The template is a nanobody set against a DUF4130 domain-containing protein from Bacillota. All structures here, and all verdicts on binding, are computed rather than measured.

Target sequence: MIYLHDGLFDGFLTCIYQHYYGHKATGIFEKASYTPCLFDEVLVIETDTEKARKVYNSIVEKLSEEVYWSVFYTFLANDVNKDCYLLNYIVLAFKMGPSISLLHSHDVVYPVKRLSKKVMSERHRFLGILRFSDIGNCLYAELEPENDILMILSDHFVDRYMNERFIIHDIKREKAIISNLGEWLITDFKLKEKVIFGEKELFFQGLWKRYFESIGIESRSNAKLQQQFVPLKYRKHVVEFHTD

Starting nanobody: QVQLQESGGGLVAAGGSLRLSCAASGNIRYFVGMGWYRQAPGKERELVASITSSGRTKYADSVKGRFTISRDNAKNTVYLAMASLKPEDTAVYYCAALVVAKDDKGGHVSRAYPYWGQGTQVTVSS

Predicted starting complex, target first:
Amino acid sequence: MIYLHDGLFDGFLTCIYQHYYGHKATGIFEKASYTPCLFDEVLVIETDTEKARKVYNSIVEKLSEEVYWSVFYTFLANDVNKDCYLLNYIVLAFKMGPSISLLHSHDVVYPVKRLSKKVMSERHRFLGILRFSDIGNCLYAELEPENDILMILSDHFVDRYMNERFIIHDIKREKAIISNLGEWLITDFKLKEKVIFGEKELFFQGLWKRYFESIGIESRSNAKLQQQFVPLKYRKHVVEFHTD
Amino acid sequence: QVQLQESGGGLVAAGGSLRLSCAASGNIRYFVGMGWYRQAPGKERELVASITSSGRTKYADSVKGRFTISRDNAKNTVYLAMASLKPEDTAVYYCAALVVAKDDKGGHVSRAYPYWGQGTQVTVSS
């Protein structure tokens, strides 16, 4: 049975739950990346937060947090087979217990350790080399990481730039960290319009409004704020995000 | 429940072009993926091209650079643009799809089913 998920980690964990309590999986893939084989029996698994939590709890309680972090980092890897490697790893881990993390050369363990190490190495590189540009009242950085490292960069840069407004944009995956004085999120992000350099507050207010709409929080802005939002003398100030 | 209807086949001279279309109708919730297969006389059915829900494509080696698969999600239609056609491309071309139906009662778990079109003949004359 091939299981397909929505690309979320909880979706992957839901597939692991279904492997144990439903039909045995022979492969797990992200639906968007799956190359169809019409001979395969395919189930599409909707993310179930309660099932994902049960799997998380089982890994942490019966195995270790080290095993859990190995699973999570490997899930971030840009490898079409990562979820299959993780299925085999988790199945073996529940048979062996927490000592699985010591079996570095085992055929089931090695792919997980290799991908986890690649993800962490890429994170370490970007912690040291990520460059910010001052685009007004906001720091902006962009990257094209091989792996999906945006979330695991957040702890370092949010802490370092607690008193700043910043954006870290993964242009390959079209998403970004948006941070406002220690409050932050990750959201879909496309750079379709130039930002006028020097219009700091108007630019950031526009991004912050998108934040509220993106997470479904209704804007509390009133008519007075809207009247002050774009004075005529500022409308022509648009800055390109990645203009060098 | 789900029907796939091919069109655009026919007779064409070597070096010519054709565009196949496959319109899907019926009780469709969404596509996992779609593709084109072909079967020449006396041969097994083979994959020609496939496209995922994200737009990723795969081609048989024999057609790379000559054929292009694309889709129109709004019309539930997949296309195969065939260029630089050779006599070896002569076959019946089948549209195929993996589909989750609207009336699947699976809730959190939905089965995808394969569907096939009736096929359209493509003949490339020398």
């Amino acid at each position: 049975m091939i299981y397909l998920h929505d690309g979320l980690f909880d979706g992957f964990l839901t597939c692991i739950y279904q492997h144990y309590y439903g039909h045995k999986a022979t492969g797990i893939f992200e639906k968007a990346s799956y190359t169809p084989c019409l001979f395969d029996e395919v189930l599409v698994i909707e993310t179930d937060t309660e099932k994902a939590r049960k799997v998380y709890n089982s890994i942490v309680e019966k195995l270790s947090e080290e095993v859990y972090w190995s699973v999570f980092y490997t899930f971030l890897a840009n490898d079409v087979n990562k979820d299959c490697y993780l299925l085999n790893y988790i199945v073996l881990a529940f048979k062996m217990g927490p000592s699985i993390s010591l079996l570095h050369s085992h055929d089931v363990v090695y792919p997980v350790k290799r991908l986890s190490k690649k993800v962490m190495s890429e994170r370490h590189r970007f912690l040291g080399i990520l460059r910010f540009s001052d685009i007004g009242n906001c720091l902006y950085a962009e990257l094209e990481p091989e792996n999906d490292i945006l979330m695991i960069l957040s702890d370092h840069f949010v802490d370092r730039y607690m008193n700043e407004r910043f954006i870290i944009h993964d242009i390959k995956r079209e998403k970004a960290i948006i941070s406002n004085l220690g409050e932050w999120l990750i959201t879909d992000f496309k750079l379709k319009e130039k930002v006028i350099f020097g219009e700091k507050e108007l630019f950031f207010q526009g991004l912050w409004k998108r934040y509220f709409e993106s997470i479904g929080i209704e804007s509390r802005s009133n008519a007075k704020l809207q009247q002050q939002f774009v004075p005529l003398k500022y409308r022509k100030h648009v800055v390109e995000f990645h203009t060098d | 429940q789900v029907q796939l209807q091919e069109s655009g086949g026919g007779l064409v001279a070597a070096g010519g072009s054709l565009r196949l279309s496959c319109a899907a109708s019926g009780n469709i919730r969404y596509f996992v993926g779609m593709g084109w297969y072909r079967q020449a006389p006396g041969k097994e059915r083979e994959l020609v091209a496939s496209i995922t829900s994200s737009g990723r494509t795969k081609y048989a080696d024999s057609v790379k650079g000559r054929f292009t698969i694309s889709r129109d999600n709004a019309k539930n239609t997949v296309y195969l643009a065939m260029a630089s056609l050779k006599p070896e491309d002569t076959a019946v071309y089948y549209c195929a799809a993996l589909v989750v139906a609207k009336d699947d009662k699976g809730g959190h778990v939905s089965r995808a089913y394969p569907y096939w079109g009736q096929g359209t003949q493509v003949t490339v004359s020398s």

Residue numbers simply count along each chain as shown, so they differ from standard antibody numbering.

In the modelled complex, the nanobody's third loop (CDR3) lies along a target strand. His108, Ser110 and Ala112 on the binder form backbone-to-backbone hydrogen bonds with the target's Glu46, Val44 and Val42. Between them, the binder's Val109 rests on Leu43 and Ile45, and its Arg111 forms a salt bridge with Glu41. Nearby, the binder's Leu98, Pro114 and Trp116 gather around the target's Leu38. The second loop (CDR2) covers the target stretch from Ala32 to Thr35, where the Ser54 side chain hydrogen-bonds to the backbone of Ala32.

Each variant below starts from the current template. A variant predicted to bind better becomes the new template; otherwise the template stays.

## Variant 1: Arg111→Lys

Here's my read on Arg111→Lys: probably no real difference. Arg111, in CDR3, pairs with the target's Glu41 and lies against Leu43. Lysine keeps both contacts in the model. The likely reason is charge: both side chains are positive, and Glu41 is negative. The template stays as it is.

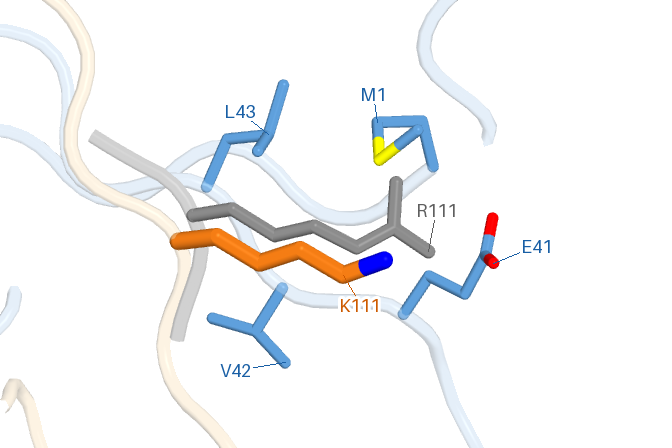
Arg111→Lys in close-up, with the old side chain in gray, the new one in orange and the target's Met1, Glu41, Val42 and Leu43 in blue. Dashes in these pictures mark polar contacts in a single prediction; the text counts only contacts that most of the models share.

## Variant 2: Lys58→Ser and Leu98→Phe

Swapped into the template together, the Lys58→Ser and Leu98→Phe mutations are predicted to impair binding severely. In the template, Lys58 (CDR2) touches the target's Thr35, while Leu98 (CDR3) sits against Leu38 and Val42. The variant's modelled pose is too uncertain to show what replaces those contacts. Either mutation, or both, could be responsible. The template is unchanged.

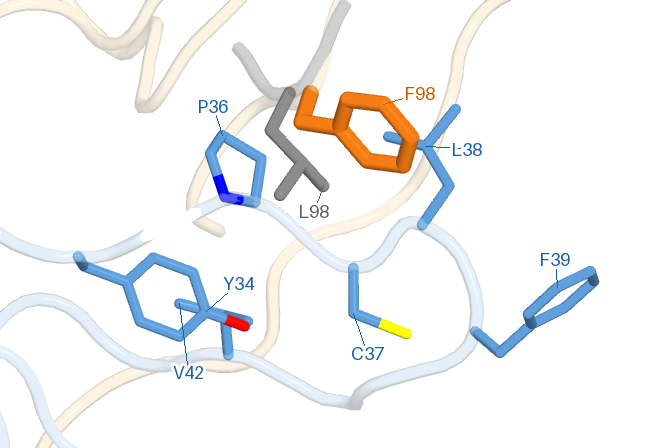
Leu98→Phe, laid onto the earlier design's pose, near the target's Leu38 and Val42.

## Variant 3: Ser53→Gly and Arg111→Val

With Ser53→Gly and Arg111→Val, the binder appears, by prediction, to bind the target far less tightly. Ser53, in CDR2, makes only marginal contact with the target's Lys31 and Ala32. Arg111 does more, holding the salt bridge to Glu41. Valine has no charge to offer Glu41, which may contribute to the loss, but the pair is not separated here and the new pose cannot be trusted in detail. The template carries on as before.

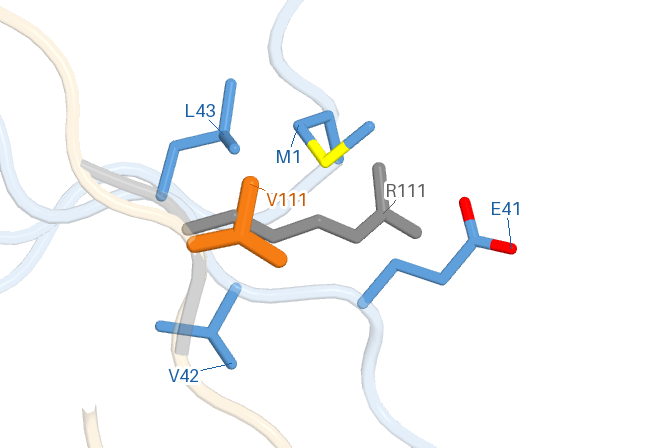
Arg111→Val beside the target's Glu41 and Leu43.

## Variant 4: Arg111→Trp and Ala112→Trp

Entry for Arg111→Trp with Ala112→Trp; relative to the template, predicted binding deteriorates sharply. The mutations replace the partner of the target's Glu41 and its small neighbor Ala112, whose backbone bonds to Val42 and whose side chain rests on it. Two large aromatic groups may be too bulky for this closely paired stretch, though the model settles on no reliable arrangement and cannot say which one matters more. The template is kept.

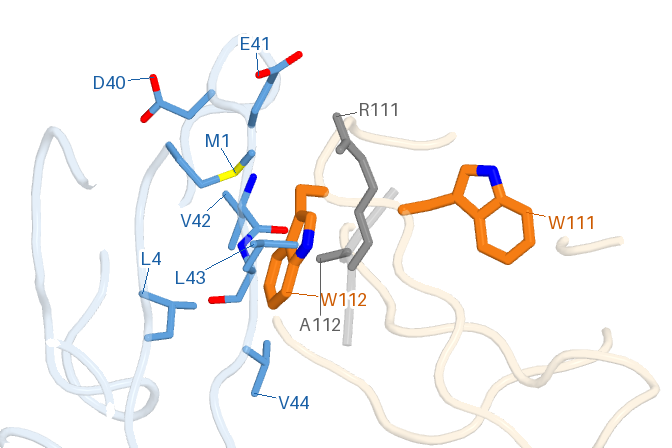
Arg111→Trp and Ala112→Trp, laid onto the earlier design's pose, near the target's Glu41, Val42 and Leu43.

## Variant 5: Leu98→Glu

Here's my read on Leu98→Glu: probably a large loss in affinity. This mutation stands alone, so the predicted effect belongs to position 98. Leu98 offers a greasy side chain to the target's equally greasy Leu38 and Val42. Glutamate is negatively charged, and a charge is probably costly in such surroundings. The variant's own contacts cannot be read with confidence. The template does not change.

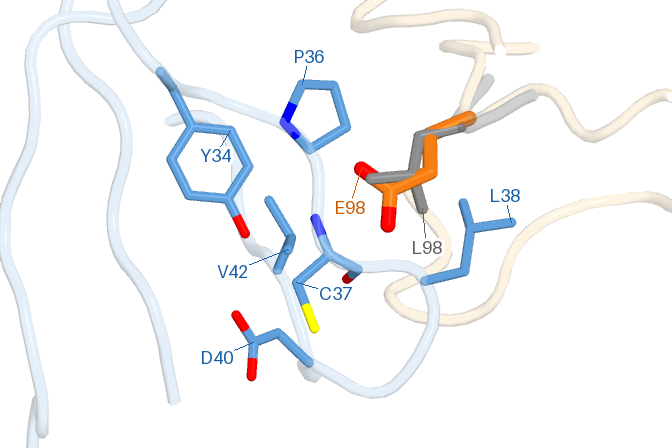
Leu98→Glu, laid onto the earlier design's pose, near the target's Leu38 and Val42.

## Variant 6: His108→Pro and Ser110→Thr

Swapped into the template, the His108→Pro and Ser110→Thr mutations together are predicted to boost binding to the target. Both positions lie on the CDR3 stretch that pairs with the target strand. Before and after, residue 108 bonds through its backbone to Glu46, and residue 110 does the same with Val44. The listed contacts therefore don't explain the gain, nor do they divide the credit. This variant, with Pro108 and Thr110, becomes the template.

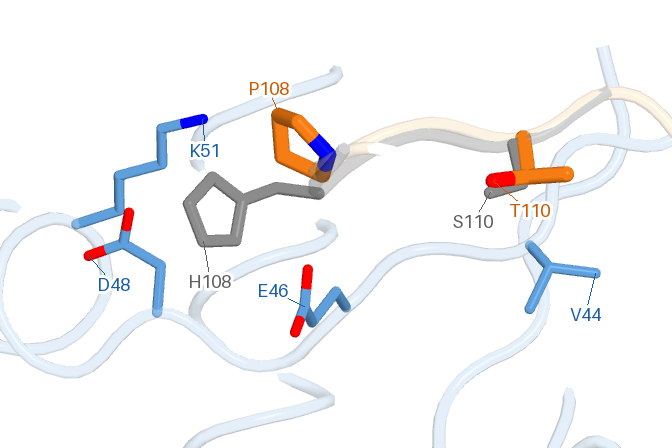
His108→Pro and Ser110→Thr beside the target's Val44 and Glu46.

## Variant 7: Pro108→Thr

With Pro108→Thr, the binder appears, by prediction, to bind the target just as tightly. Threonine keeps the backbone hydrogen bond to the target's Glu46, and the neighboring Val109 now also touches Gln18. Since the bond comes from the backbone, it can plausibly survive a change of side chain. Proline, then, does not look essential here. The template keeps it all the same.

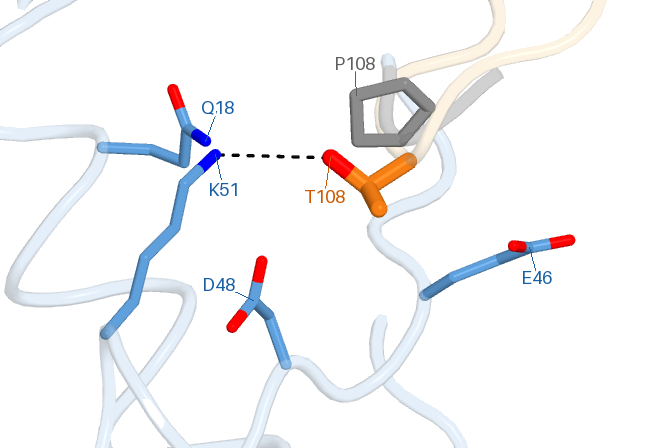
Pro108→Thr beside the target's Gln18 and Glu46.

## Variant 8: Ser53→Phe and Arg56→His

Entry for Ser53→Phe with Arg56→His; relative to the template, predicted binding deteriorates sharply. Both residues are in CDR2 and begin with only slight contact: Ser53 near the target's Lys31 and Ala32, Arg56 near Ser33 and Val80. Phenylalanine is much larger than serine and may crowd this region, but the two mutations arrive together and the resulting pose is unreliable. The template remains in place.

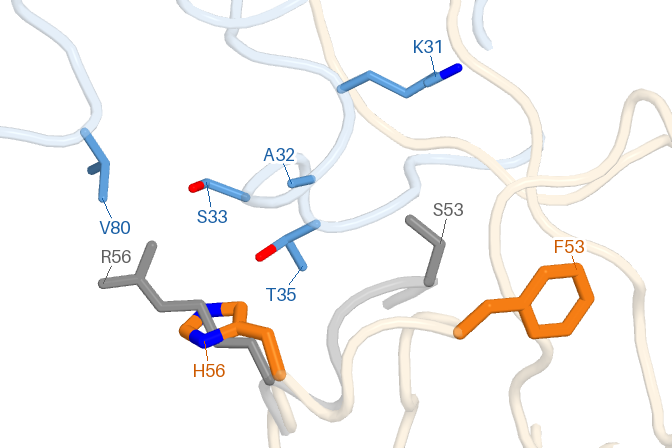
Ser53→Phe and Arg56→His, laid onto the earlier design's pose, near the target's Lys31, Ala32, Ser33 and Val80.

## Variant 9: Ser54→Gly

Here's my read on Ser54→Gly: probably a gain in affinity. In the template, the Ser54 side chain hydrogen-bonds to the backbone of the target's Ala32. Glycine has no side chain to do this, yet its own backbone now bonds to the Ala32 backbone. Elsewhere, the binder's Tyr30 picks up contact with Lys31, while Lys58 loses Thr35. A plausible reading is that the smallest residue suits this tight spot. Gly54 joins the template.

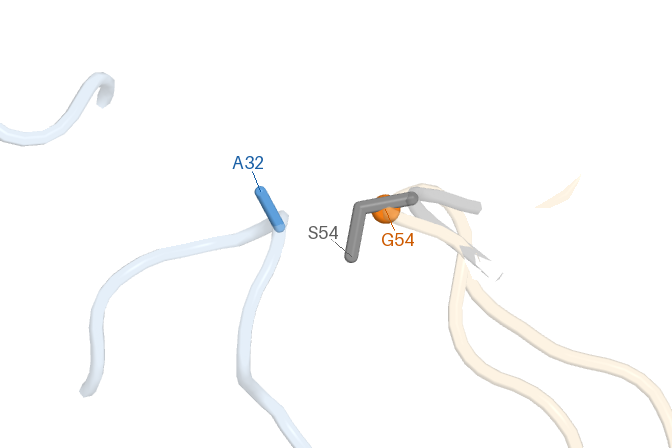
Ser54→Gly beside the target's Ala32.

## Variant 10: Pro108→Leu

Swapped into the template, the Pro108→Leu mutation is predicted to impair binding severely. Position 108 has already accepted threonine in place of proline with its backbone bond to the target's Glu46 intact. With leucine, the model no longer gives a dependable pose, so the fate of that bond is unknown. The contacts do not show why leucine differs. The template retains Pro108.

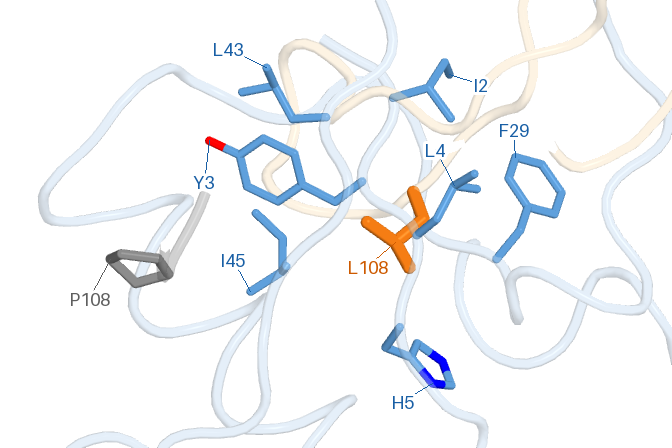
Pro108→Leu, laid onto the earlier design's pose, near the target's Leu43 and Ile45.

## Variant 11: Tyr30→Phe

With Tyr30→Phe, the binder appears, by prediction, to bind the target less tightly, a plain loss rather than a collapse. Tyr30, in CDR1, lies against the target's Lys31. Phenylalanine still does, and adds Val44. Other binder residues gain contacts too: Val32 and Thr52 with Tyr34, and Ser53 with the backbone of Lys31. More contacts do not mean better predicted binding here. The mutation removes only tyrosine's hydroxyl, so that polar group may matter, though the contacts don't show how. The template stands.

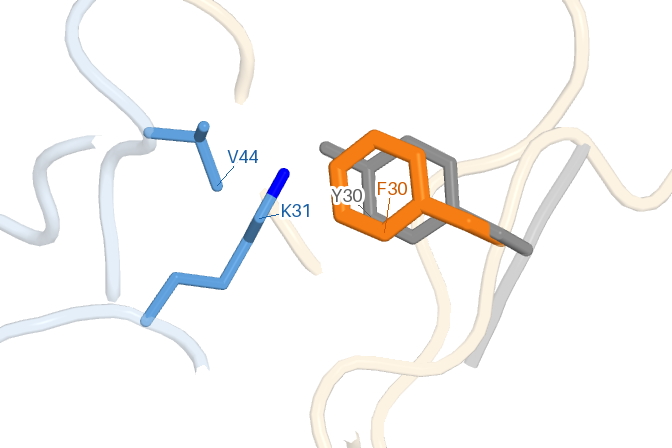
Tyr30→Phe beside the target's Lys31 and Val44.

## Variant 12: Ala97→Trp

Entry for Ala97→Trp; relative to the template, predicted binding deteriorates sharply. Ala97 is a small CDR3 residue at the margin of the interface, only just within reach of the target's Leu38. Tryptophan is far larger, and its bulk may disturb the loop around it, although the uncertain pose leaves this unconfirmed. The template is untouched.

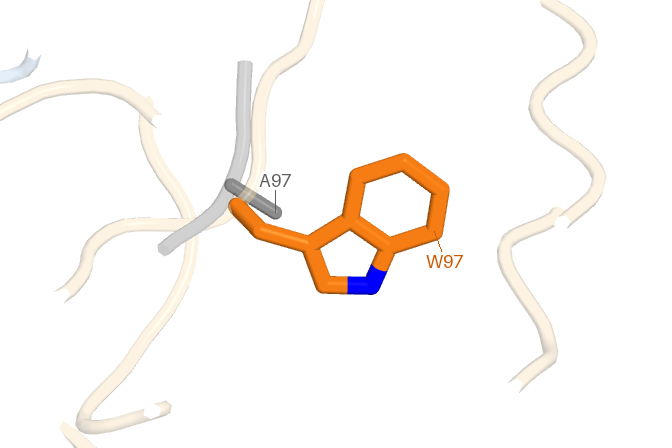
Ala97→Trp, laid onto the earlier design's pose, with no target residue close enough to be drawn.

## Variant 13: Leu98→Ile and Pro108→Leu

Here's my read on Leu98→Ile with Pro108→Leu: probably a large loss in affinity. In the current template, Leu98 touches the target's Pro36, Leu38 and Val42, while Pro108 holds its backbone bond to Glu46. Pro108→Leu is already predicted to be severely harmful alone, so this result says little about isoleucine at position 98. No trustworthy contacts emerge from the new pose. The template is retained.

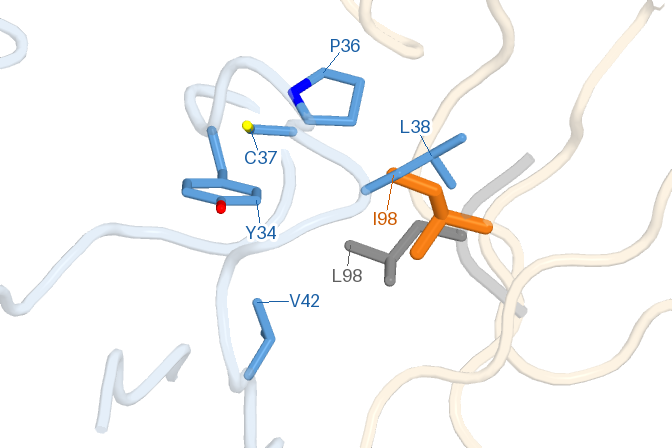
Leu98→Ile near the target's Pro36, Leu38 and Val42.

## Variant 14: Thr52→Ser

Swapped into the template, the Thr52→Ser mutation is predicted to boost binding to the target. Thr52, in CDR2, bonds through its side chain to the backbone of Ala32 and touches Ser33. Serine keeps both and extends its contact to Tyr34 and Thr35. Around it, the binder's Val32 meets Tyr34, Arg56 meets Thr35, and the Tyr37 side chain bonds to the backbone of Leu38. Serine keeps the hydroxyl but is slightly smaller, which may let the surfaces fit better. Ser52 enters the template.

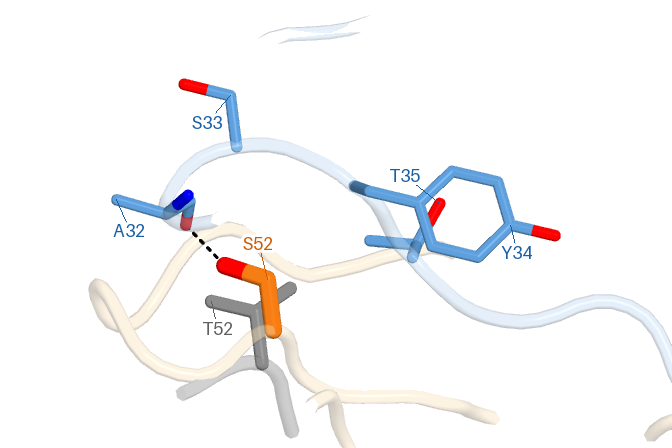
Thr52→Ser beside the target's Ala32, Ser33, Tyr34 and Thr35.

## Variant 15: Arg56→Ile

With Arg56→Ile, the binder appears, by prediction, to bind the target just as tightly. Arg56 touches Ser33, Thr35 and Val80 but forms no salt bridge. Isoleucine keeps the first two and gives up Val80. The positive charge is probably not what counts at this position. The template keeps arginine.

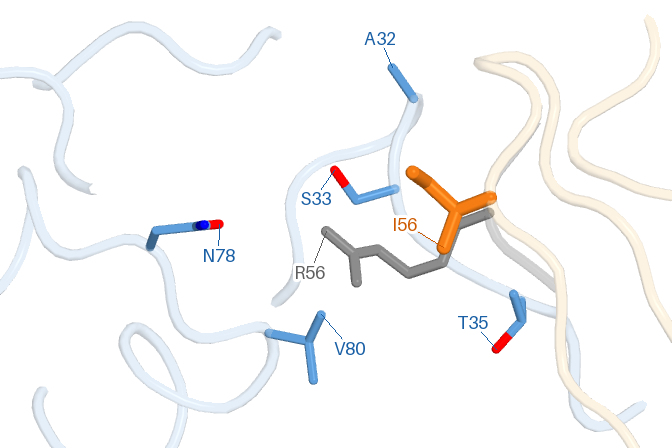
Arg56→Ile beside the target's Ser33, Thr35 and Val80.

## Variant 16: Gly54→Phe

Entry for Gly54→Phe; relative to the template, predicted binding deteriorates sharply. Phenylalanine gains contact with the target's Lys31 and Ala32, but the backbone bond from position 54 to Ala32 disappears. Ser52 also loses its bond to Ala32 and its contact with Ser33, and Tyr30 lets go of Lys31. The large side chain probably displaces its neighbors. The template keeps Gly54.

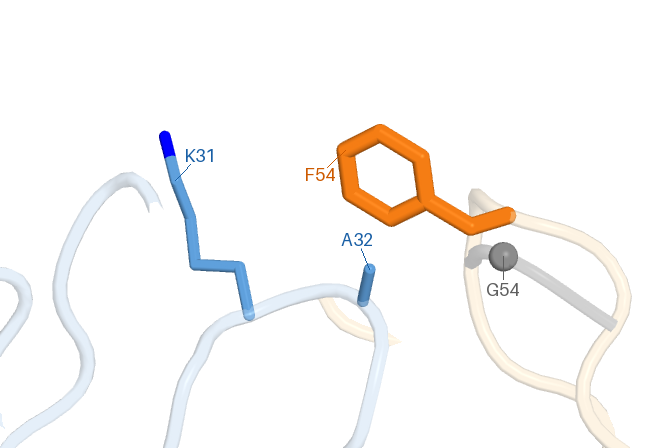
Gly54→Phe beside the target's Lys31 and Ala32.

## The best design

The best design is the last template, which combines Ser52, Gly54, Pro108 and Thr110. It is predicted to bind far better than the starting nanobody, and its modelled interface is confident.

Best design: QVQLQESGGGLVAAGGSLRLSCAASGNIRYFVGMGWYRQAPGKERELVASISSGGRTKYADSVKGRFTISRDNAKNTVYLAMASLKPEDTAVYYCAALVVAKDDKGGPVTRAYPYWGQGTQVTVSS

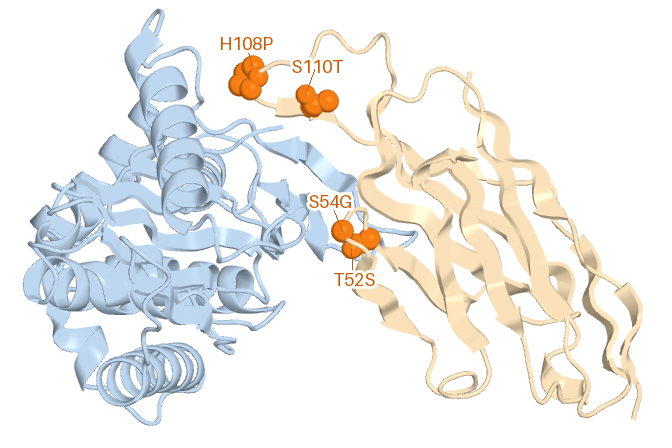
The whole final complex, with the target in pale blue, the binder in pale orange and the side chains that differ from the start as orange spheres.

## What this target wants from a binder

The predictions favor a CDR3 that pairs, backbone to backbone, with the target's strand at Val42, Val44 and Glu46. Position 108 appears to tolerate proline or threonine but not leucine. Threonine at 110 belongs to a favorable pair, so its own share is unknown. At 111, a positive charge facing Glu41 is the safest choice: arginine and lysine look equivalent, while valine and tryptophan appear only in poorly predicted pairs.

Position 98 favors leucine against the greasy patch of Pro36, Leu38 and Val42. Glutamate there is predicted to be very harmful; phenylalanine and isoleucine remain unresolved because each came with another mutation.

Along Ala32 to Thr35, the predictions favor small CDR2 residues: serine at 52, with a hydroxyl for the Ala32 backbone, and glycine at 54. Position 56 accepts arginine or isoleucine. In CDR1, tyrosine at 30 is preferred over phenylalanine.

What to avoid, on these predictions, is bulk in tight places, clearest for phenylalanine at 54 and tryptophan at 97, and charge in the greasy patch. Counting contacts is not enough either, since a variant can gain several and still be predicted to bind less well.